The starting design is a 64-residue minibinder with two helices and a flexible-looking tail. Its target is a Thoeris ThsB TIR-like domain-containing protein from Malacoplasma.

Target sequence: MKKVYISCYENSDYLYKDILVKSNEMRGNKLFQLIESNPDWIEKDYLTKKENIIPFIKKSILKTADVVLFLIGNETKKRRVVDWEVRAAMTKYGIFEKCGIVVVYLPELIEKYGTKIPRTVLPNILKDNIDKSDVFMVETTWDKIKRDINILDKLFNTAYAYSKMSKYDLDSTPIELENVNNYPANSFK

Starting binder sequence: QFTPTKEELLELLSSALAKVEAEISSSGDGSGSEESRDLAESLRTAIELEENADDDDDFRFRYR

Predicted starting complex, target first:
């Protein structure tokens, strides 16, 4: 059973995360072990320093996660923290291994684009890596998970194995330091 | 533009599994082998998922 962190834009996409968490709870937490983020309080300017970002995400957000599941909606690309979580998943940092990556396209994207969702909906680091021949990750849609929630265990195992085969390029895509729509947060987001 | 075919991906996965299984077999004491056994099991799951996927299945490379 894999340890999983679920990444989403909290203002719009938390409903989908909550459904996954509650569905797992209804099944005795046998689909995955949820990693919950309870980051320590940090100074307002702490994450303006690039060197602090990935270590913070590894230690305080992803922790011991084996896999990160990214819920992708219309607003996800606008959030710097999602970019940081993708980068942290792609990085080994001390005892913190690379994570498997599962990309889940939310229903709003299917409604807008049908079966041809453009890569521009993804955070730039993910967009620039996902189609490389030596990069392997799981891509699926919300509807496929909703139809058969028991597939999640297989997707997480597959993504975990893929992370051991993938070779990411983290240097060609600048780290996102600001949110696109200057979202005022009570935290680092 | 060079998304692997089903056969190419199965070959990559099978090769990775064989390496991990060889490492498990050559490690006589089982130390550190829990991680290797977990990876081998995950690779077997990935192979089974790919073998059972039809050509239109998009669980791993949809929209590539």
């Amino acid at each position: 059973m894999k340890k999983v962190y679920i990444s989403c834009y909290e203002n719009s996409d938390y409903l989908y995360k909550d459904i996954l968490v509650k569905s797992n709870e209804m099944r005795g937490n046998k689909l995955f072990q949820l990693i919950e983020s309870n980051p320590d309080w940090i100074e307002k300017d702490y994450l303006t320093k690039k060197e602090n970002i990935i270590p913070f995400i590894k230690k305080s957000i992803l922790k011991t996660a084996d896999v990160v599941l990214f819920l992708i909606g219309n607003e996800t690309k606008k959030r710097r923290v999602v970019d940081w979580e993708v980068r942290a998943a792609m990085t080994k940092y001390g005892i913190f291994e690379k994570c498997g990556i599962v990309v889940v396209y939310l229903p709003e994207l299917i409604e807008k684009y049908g079966t041809k969702i453009p890569r521009t909906v993804l955070p730039n680091i993910l967009k620039d890596n996902i189609d490389k021949s030596d990069v392997f990750m799981v891509e699926t849609t919300w509807d496929k998970i909703k139809r058969d929630i028991n597939i999640l265990d297989k997707l997480f195992n597959t993504a975990y194995a893929y992370s051991k085969m993938s070779k990411y390029d983290l240097d060609s895509t600048p780290i996102e330091l600001e949110n696109v729509n200057n979202y005022p947060a009570n935290s680092f987001k | 533009q060079f998304t692997p075919t089903k056969e190419e991906l199965l070959e990559l996965l099978s090769s990775a599994l064989a390496k991990v299984e060889a490492e498990i077999s050559s490690s006589g004491d089982g130390s550190g082998s829990e991680e290797s056994r977990d990876l081998a099991e995950s690779l077997r799951t990935a192979i089974e998922l790919e073998e059972n996927a039809d050509d239109d299945d998009d669980f791993r490379f949809r929209y590539r």

On the binder's first helix, L9, L12 and L13 cover target F136, Y162 and M165. Its second helix lies along the target helix spanning K154 to K164, with binder S42 hydrogen bonding to target K2 and N157. The tail reaches target E139, T141 and their surroundings.

Nothing here is measured: the structures are computed, and every effect on binding reflects a prediction model's assessment of the interface. Each trial makes substitutions in the incumbent, the best binder so far.

Problem 1. Binder L43, on the second helix, rests against target A161. What does L43F do?

Solution. The predicted effect is positive, and this variant becomes the incumbent. F43 keeps target A161 and also reaches M165, probably because the larger ring covers more of this nonpolar patch. The gain comes despite lost contacts between binder F2 and target S133, and binder L39 and target A161.

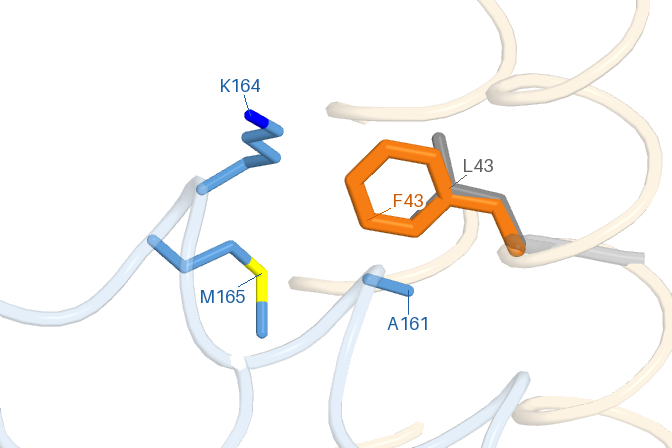
L43F beside target A161, K164 and M165, with the old side chain gray, the new one orange and target residues blue. In every panel, a dashed line is a polar contact in that particular model; only those that persist from model to model count as bonds in the text.

Problem 2. Binder D38 forms a salt bridge with target K2, E50 has no stable partner, and D57 grazes target K144. How does D38E+E50K+D57E fare?

Solution. Predicted binding is essentially unchanged, so the incumbent stays. E38 only brushes K2, E57 gains a salt bridge to K144, and K50 remains unengaged. One ion pair may simply offset the other.

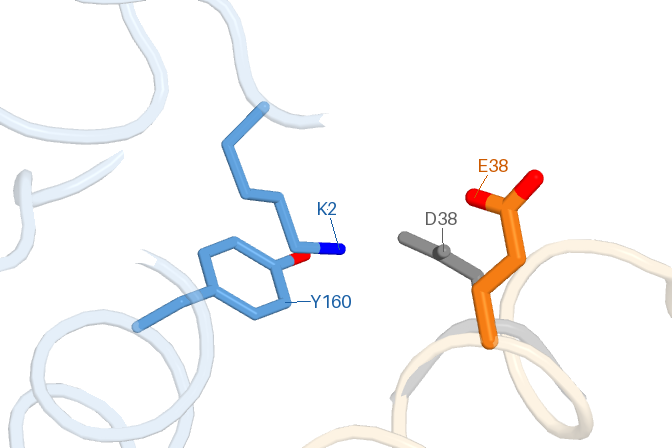
D38E with target K2 and Y160.

Problem 3. Binder Q1 lightly touches target D131, K132 and S133, F43 sits on A161 and M165, and F59 now only skims K144. What follows from Q1N+F43H+F59A?

Solution. By the model, this variant is far less likely to bind, and it is dropped. N1 and A59 hold no contacts, while H43 keeps only A161. A smaller, more polar ring plausibly suits that patch poorly, though the other substitutions may contribute.

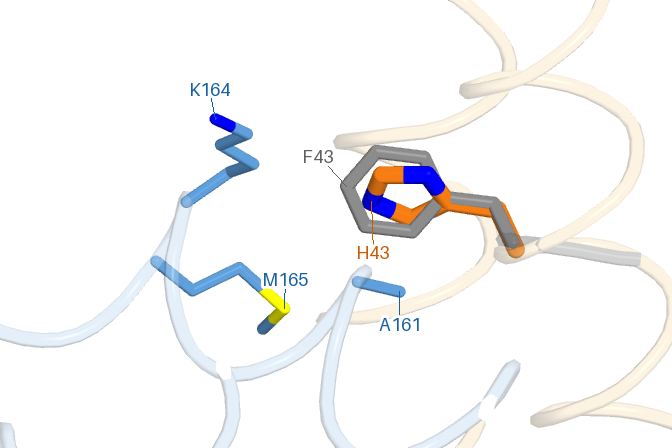
F43H near target A161, K164 and M165.

Problem 4. Binder L9 contacts target F136 and Y162, A16 contacts M165, and L49 contacts T158. What happens with L9M+A16I+L49W?

Solution. The predicted effect is negative, and none is kept. The old contacts survive and W49 adds target L155. Binder P4 also gains target S133 and F136, and binder L12 gains M165. These extra contacts do not explain the decline.

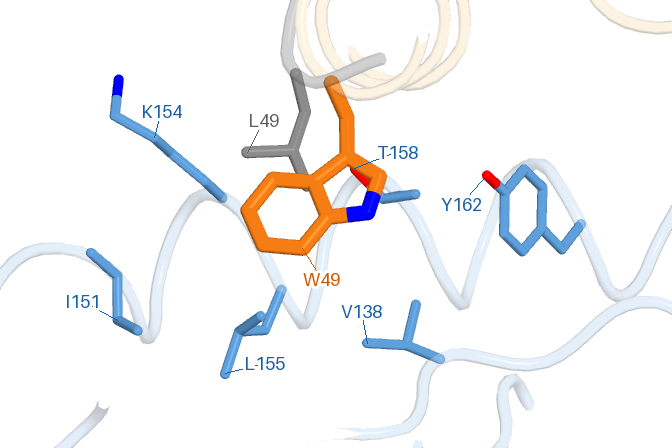
L49W amid target V138, I151, K154, L155, T158 and Y162.

Problem 5. Binder L9 lies against the rings of target F136 and Y162. What does L9W do alone?

Solution. The model makes binding much less likely, so leucine stays. W9 touches both rings and even hydrogen bonds to Y162. The contacts give no clear cause, but tryptophan may be too bulky to sit comfortably here.

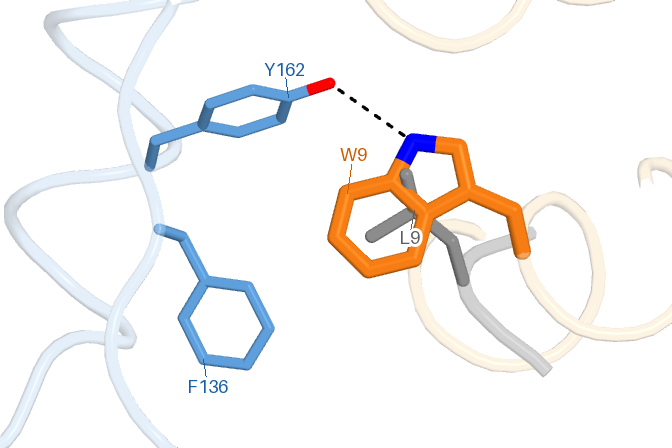
L9W with target F136 and Y162.

Problem 6. Binder L39 leans on target Y160 and K164. How does L39Q compare?

Solution. The predicted effect is strongly negative, and L39 is retained. Q39 keeps both neighbors, but a polar amide is probably a poor partner for a tyrosine ring and lysine's hydrocarbon stem. The salt bridge from binder D38 to target K2 disappears, while one forms from binder R64 to target D131.

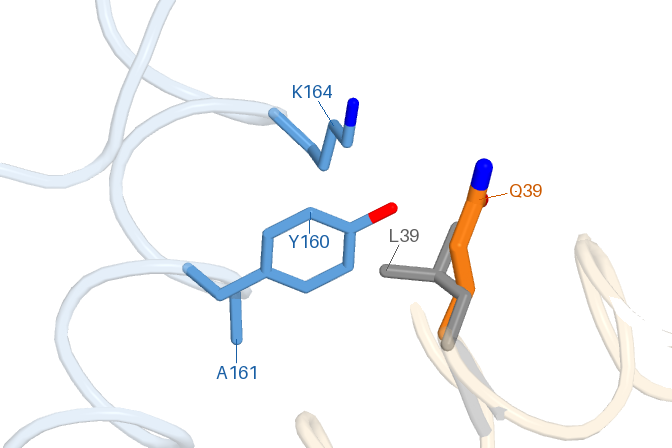
L39Q beside target Y160, A161 and K164.

Problem 7. Binder L39 meets target Y160 and K164, A46 meets T158, and R60 brushes E139. What comes of L39F+A46V+R60K?

Solution. This variant is far less likely to bind, by the model, and is discarded. It has no reliable placement on the target, so new contacts cannot be read. Enlarging two residues on the second helix may crowd the interface, but neither is tested alone.

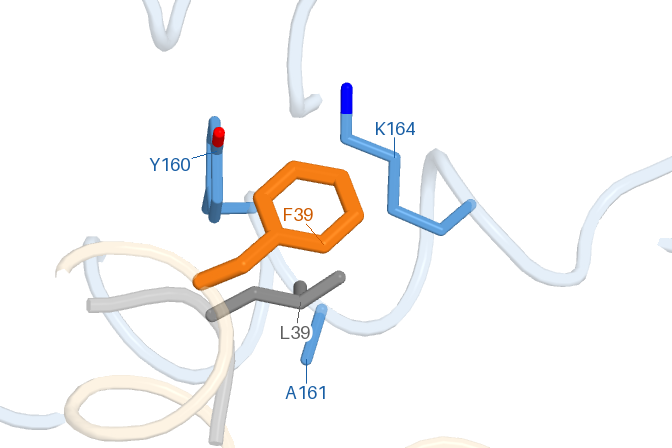
L39F near target Y160, A161 and K164.

Problem 8. Binder F43 covers target A161 and M165. What is the effect of F43R?

Solution. The predicted effect is sharply negative, so F43 remains. The model cannot place the binder with confidence. Arginine likely brings charge into a nonpolar patch, consistent with phenylalanine beating leucine and with the histidine variant's decline.

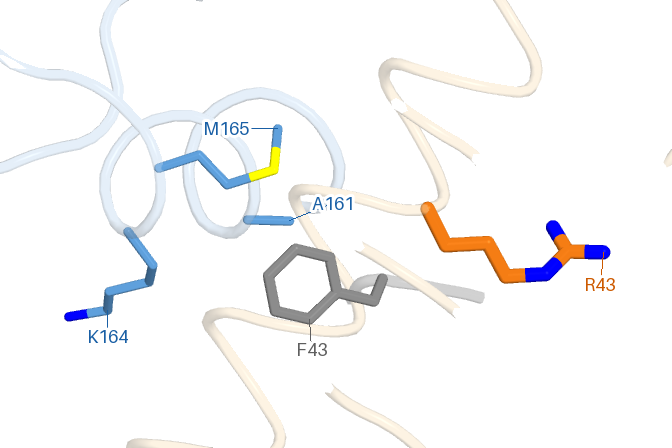
F43R overlaid on the earlier pose, with target A161, K164 and M165.

Problem 9. Binder D58, in the tail, has no lasting target contact. What does the charge reversal D58R do?

Solution. The predicted effect is neutral, and the incumbent stands. R58 finds no partner either, so its charge probably matters little in this pose.

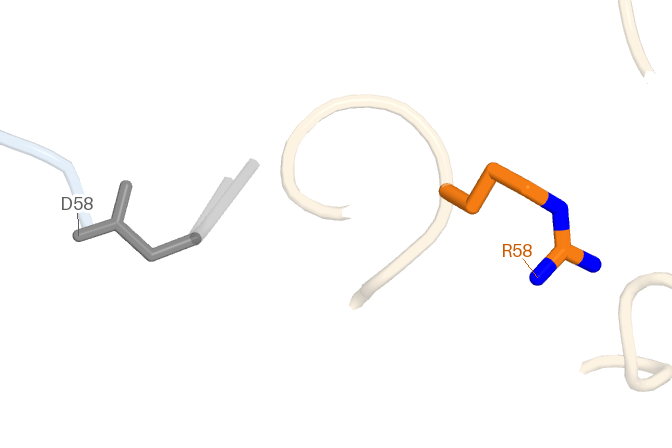
D58R, with no target residue close enough to draw.

Problem 10. Binder R64 ends the chain and has no stable contact in the incumbent. What about R64Y?

Solution. Binding is about as likely as before, by the model, and the substitution is not adopted. Y64 is also unattached, suggesting that the ring has nothing to rest against.

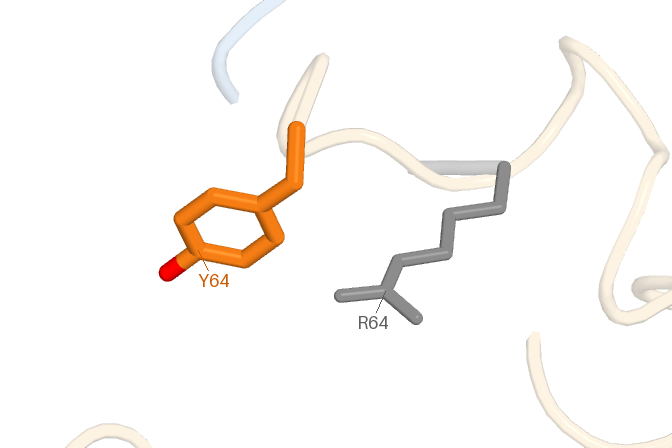
R64Y, with no target residue within drawing range.

Problem 11. Binder R60 makes glancing contact with target E139. How does R60W fare?

Solution. The prediction hardly moves, leaving the incumbent in place. W60 likewise just grazes E139, so the added aromatic surface seems to go unused.

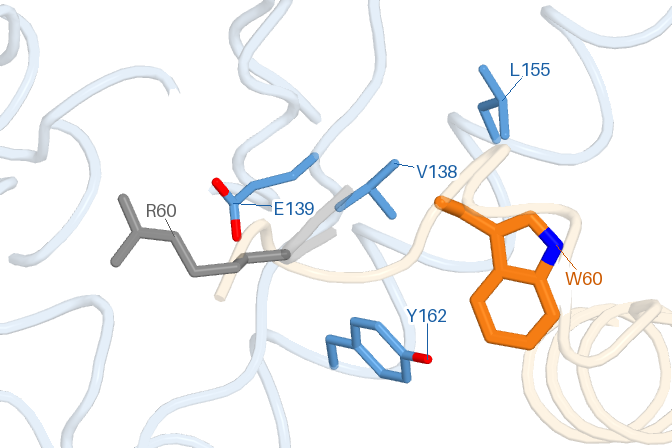
R60W with target V138, E139, L155 and Y162.

Problem 12. Binder F2 skims target S133, while D57 and F59 both skim K144. What does F2M+D57V+F59Y do?

Solution. There is no clear predicted effect, and none carries forward. M2 brushes target D131 and S133, V57 loses contact, and Y59 settles against K144. These peripheral changes may be too minor to matter, or may cancel.

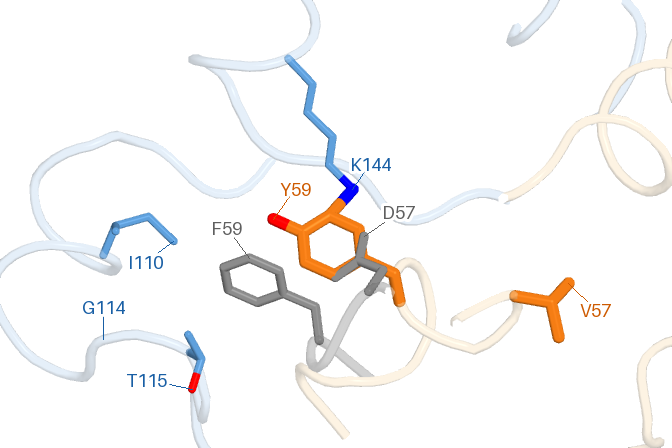
F59Y+D57V near target I110, G114, T115 and K144.

Problem 13. Binder S42 hydrogen bonds to target K2 and N157, L49 touches T158, and R60 grazes E139. What results from S42T+L49Y+R60K?

Solution. A large negative effect is predicted, and the variant is set aside. T42 keeps the K2 bond and touches N157, Y160 and A161, but loses its hydrogen bond to N157. Y49 adds target L155, and K60 is unengaged. New hydrogen bonds join binder Q1 to target S133 and binder E50 to target Y162. Threonine's extra methyl may disturb a snug polar site, although this trial cannot isolate it.

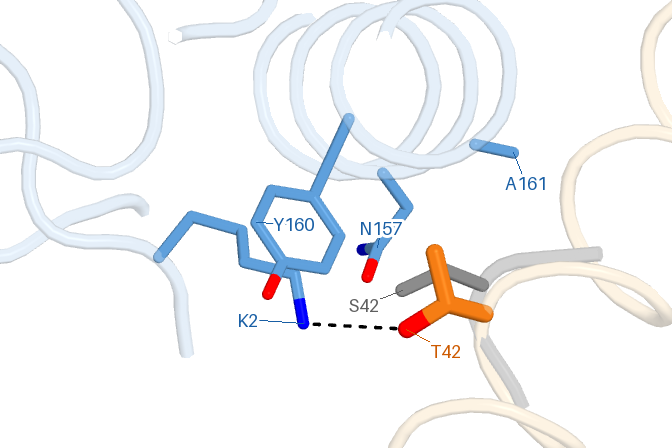
S42T among target K2, N157, Y160 and A161.

Problem 14. Binder A16 touches target M165, A46 touches T158, and E50 has no regular partner. How does A16L+A46N+E50D compare?

Solution. The model finds it far less likely to bind, so the incumbent holds. No dependable pose emerges. As in trial 7, A46 is enlarged, which hints at little room beside target T158, but both trials include other substitutions.

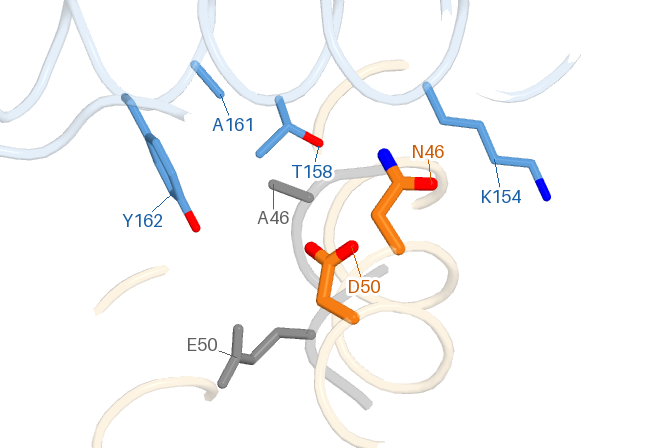
A46N+E50D overlaid on the earlier pose, with target K154, T158, A161 and Y162.

Problem 15. Binder A16 rests on target M165, while R60 and Y63 each brush E139. What does A16R+R60E+Y63F do?

Solution. The variant is more likely to bind, by the model, and becomes the incumbent with all three substitutions. R16 keeps M165 and hydrogen bonds to the backbone of target K164. E60 forms a salt bridge with target K116. F63 nestles against target F136, M137 and Y162 and makes a backbone hydrogen bond with E139.

Elsewhere, binder L12 gains target M165, F61 gains target T140, and R62 bonds to the backbone of target I130, while binder L9 loses Y162. A better-anchored tail and the extra bond from the first helix are plausible reasons, but no substitution can take sole credit.

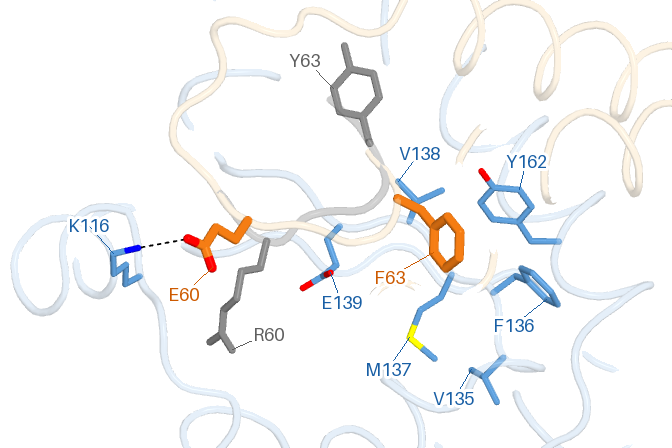
Y63F+R60E with target K116, V135, F136, M137, V138, E139 and Y162.

Problem 16. Binder T3 and S14 have no stable contacts, and R64 now lightly touches target E139 and L155. What happens with T3L+S14R+R64Q?

Solution. The predicted effect is negative, and the incumbent is kept. L3 meets target D131, R14 stays free, Q64 brushes I117 and R119, and binder F61 gains I117. However, binder D57, D58 and R62 lose their respective links to target K144, T115 and the I130 backbone. The tail appears to shift, perhaps giving up more than it gains.

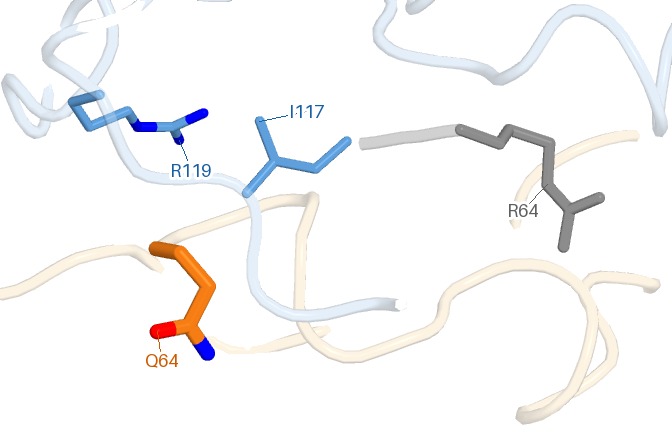
R64Q near target I117 and R119.

The best design overall comes from trial 15. It carries L43F+A16R+R60E+Y63F, has a confidently modelled interface, and is predicted to be far more likely to bind than the start.

Final binder sequence: QFTPTKEELLELLSSRLAKVEAEISSSGDGSGSEESRDLAESFRTAIELEENADDDDDFEFRFR

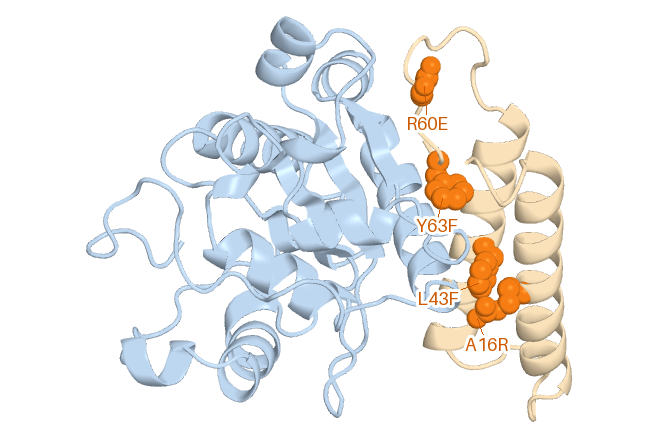
The final complex, with the target pale blue, the binder pale orange and side chains that differ from the start as orange spheres.

The predictions favor well-fitted nonpolar cover over target F136, Y160, A161, Y162 and M165, supplied by binder L9, L12, L13, L39, F43 and F63. The best support is for phenylalanine at 43 and leucine at 9 and 39. With less certainty, they favor small residues along the target helix: serine at 42 for K2 and N157, and alanine at 46 against T158.

Around this core, the favored design uses binder R16 and R62 to bond to target backbone, and D57 and E60 to pair with target K144 and K116. Binder F59 and F61 seat the tail near target T141.

The predictions argue against charge at binder position 43, a polar amide at 39 and tryptophan at 9, and suggest caution about enlarging 42 or 46. Added contacts alone do not guarantee better predicted binding.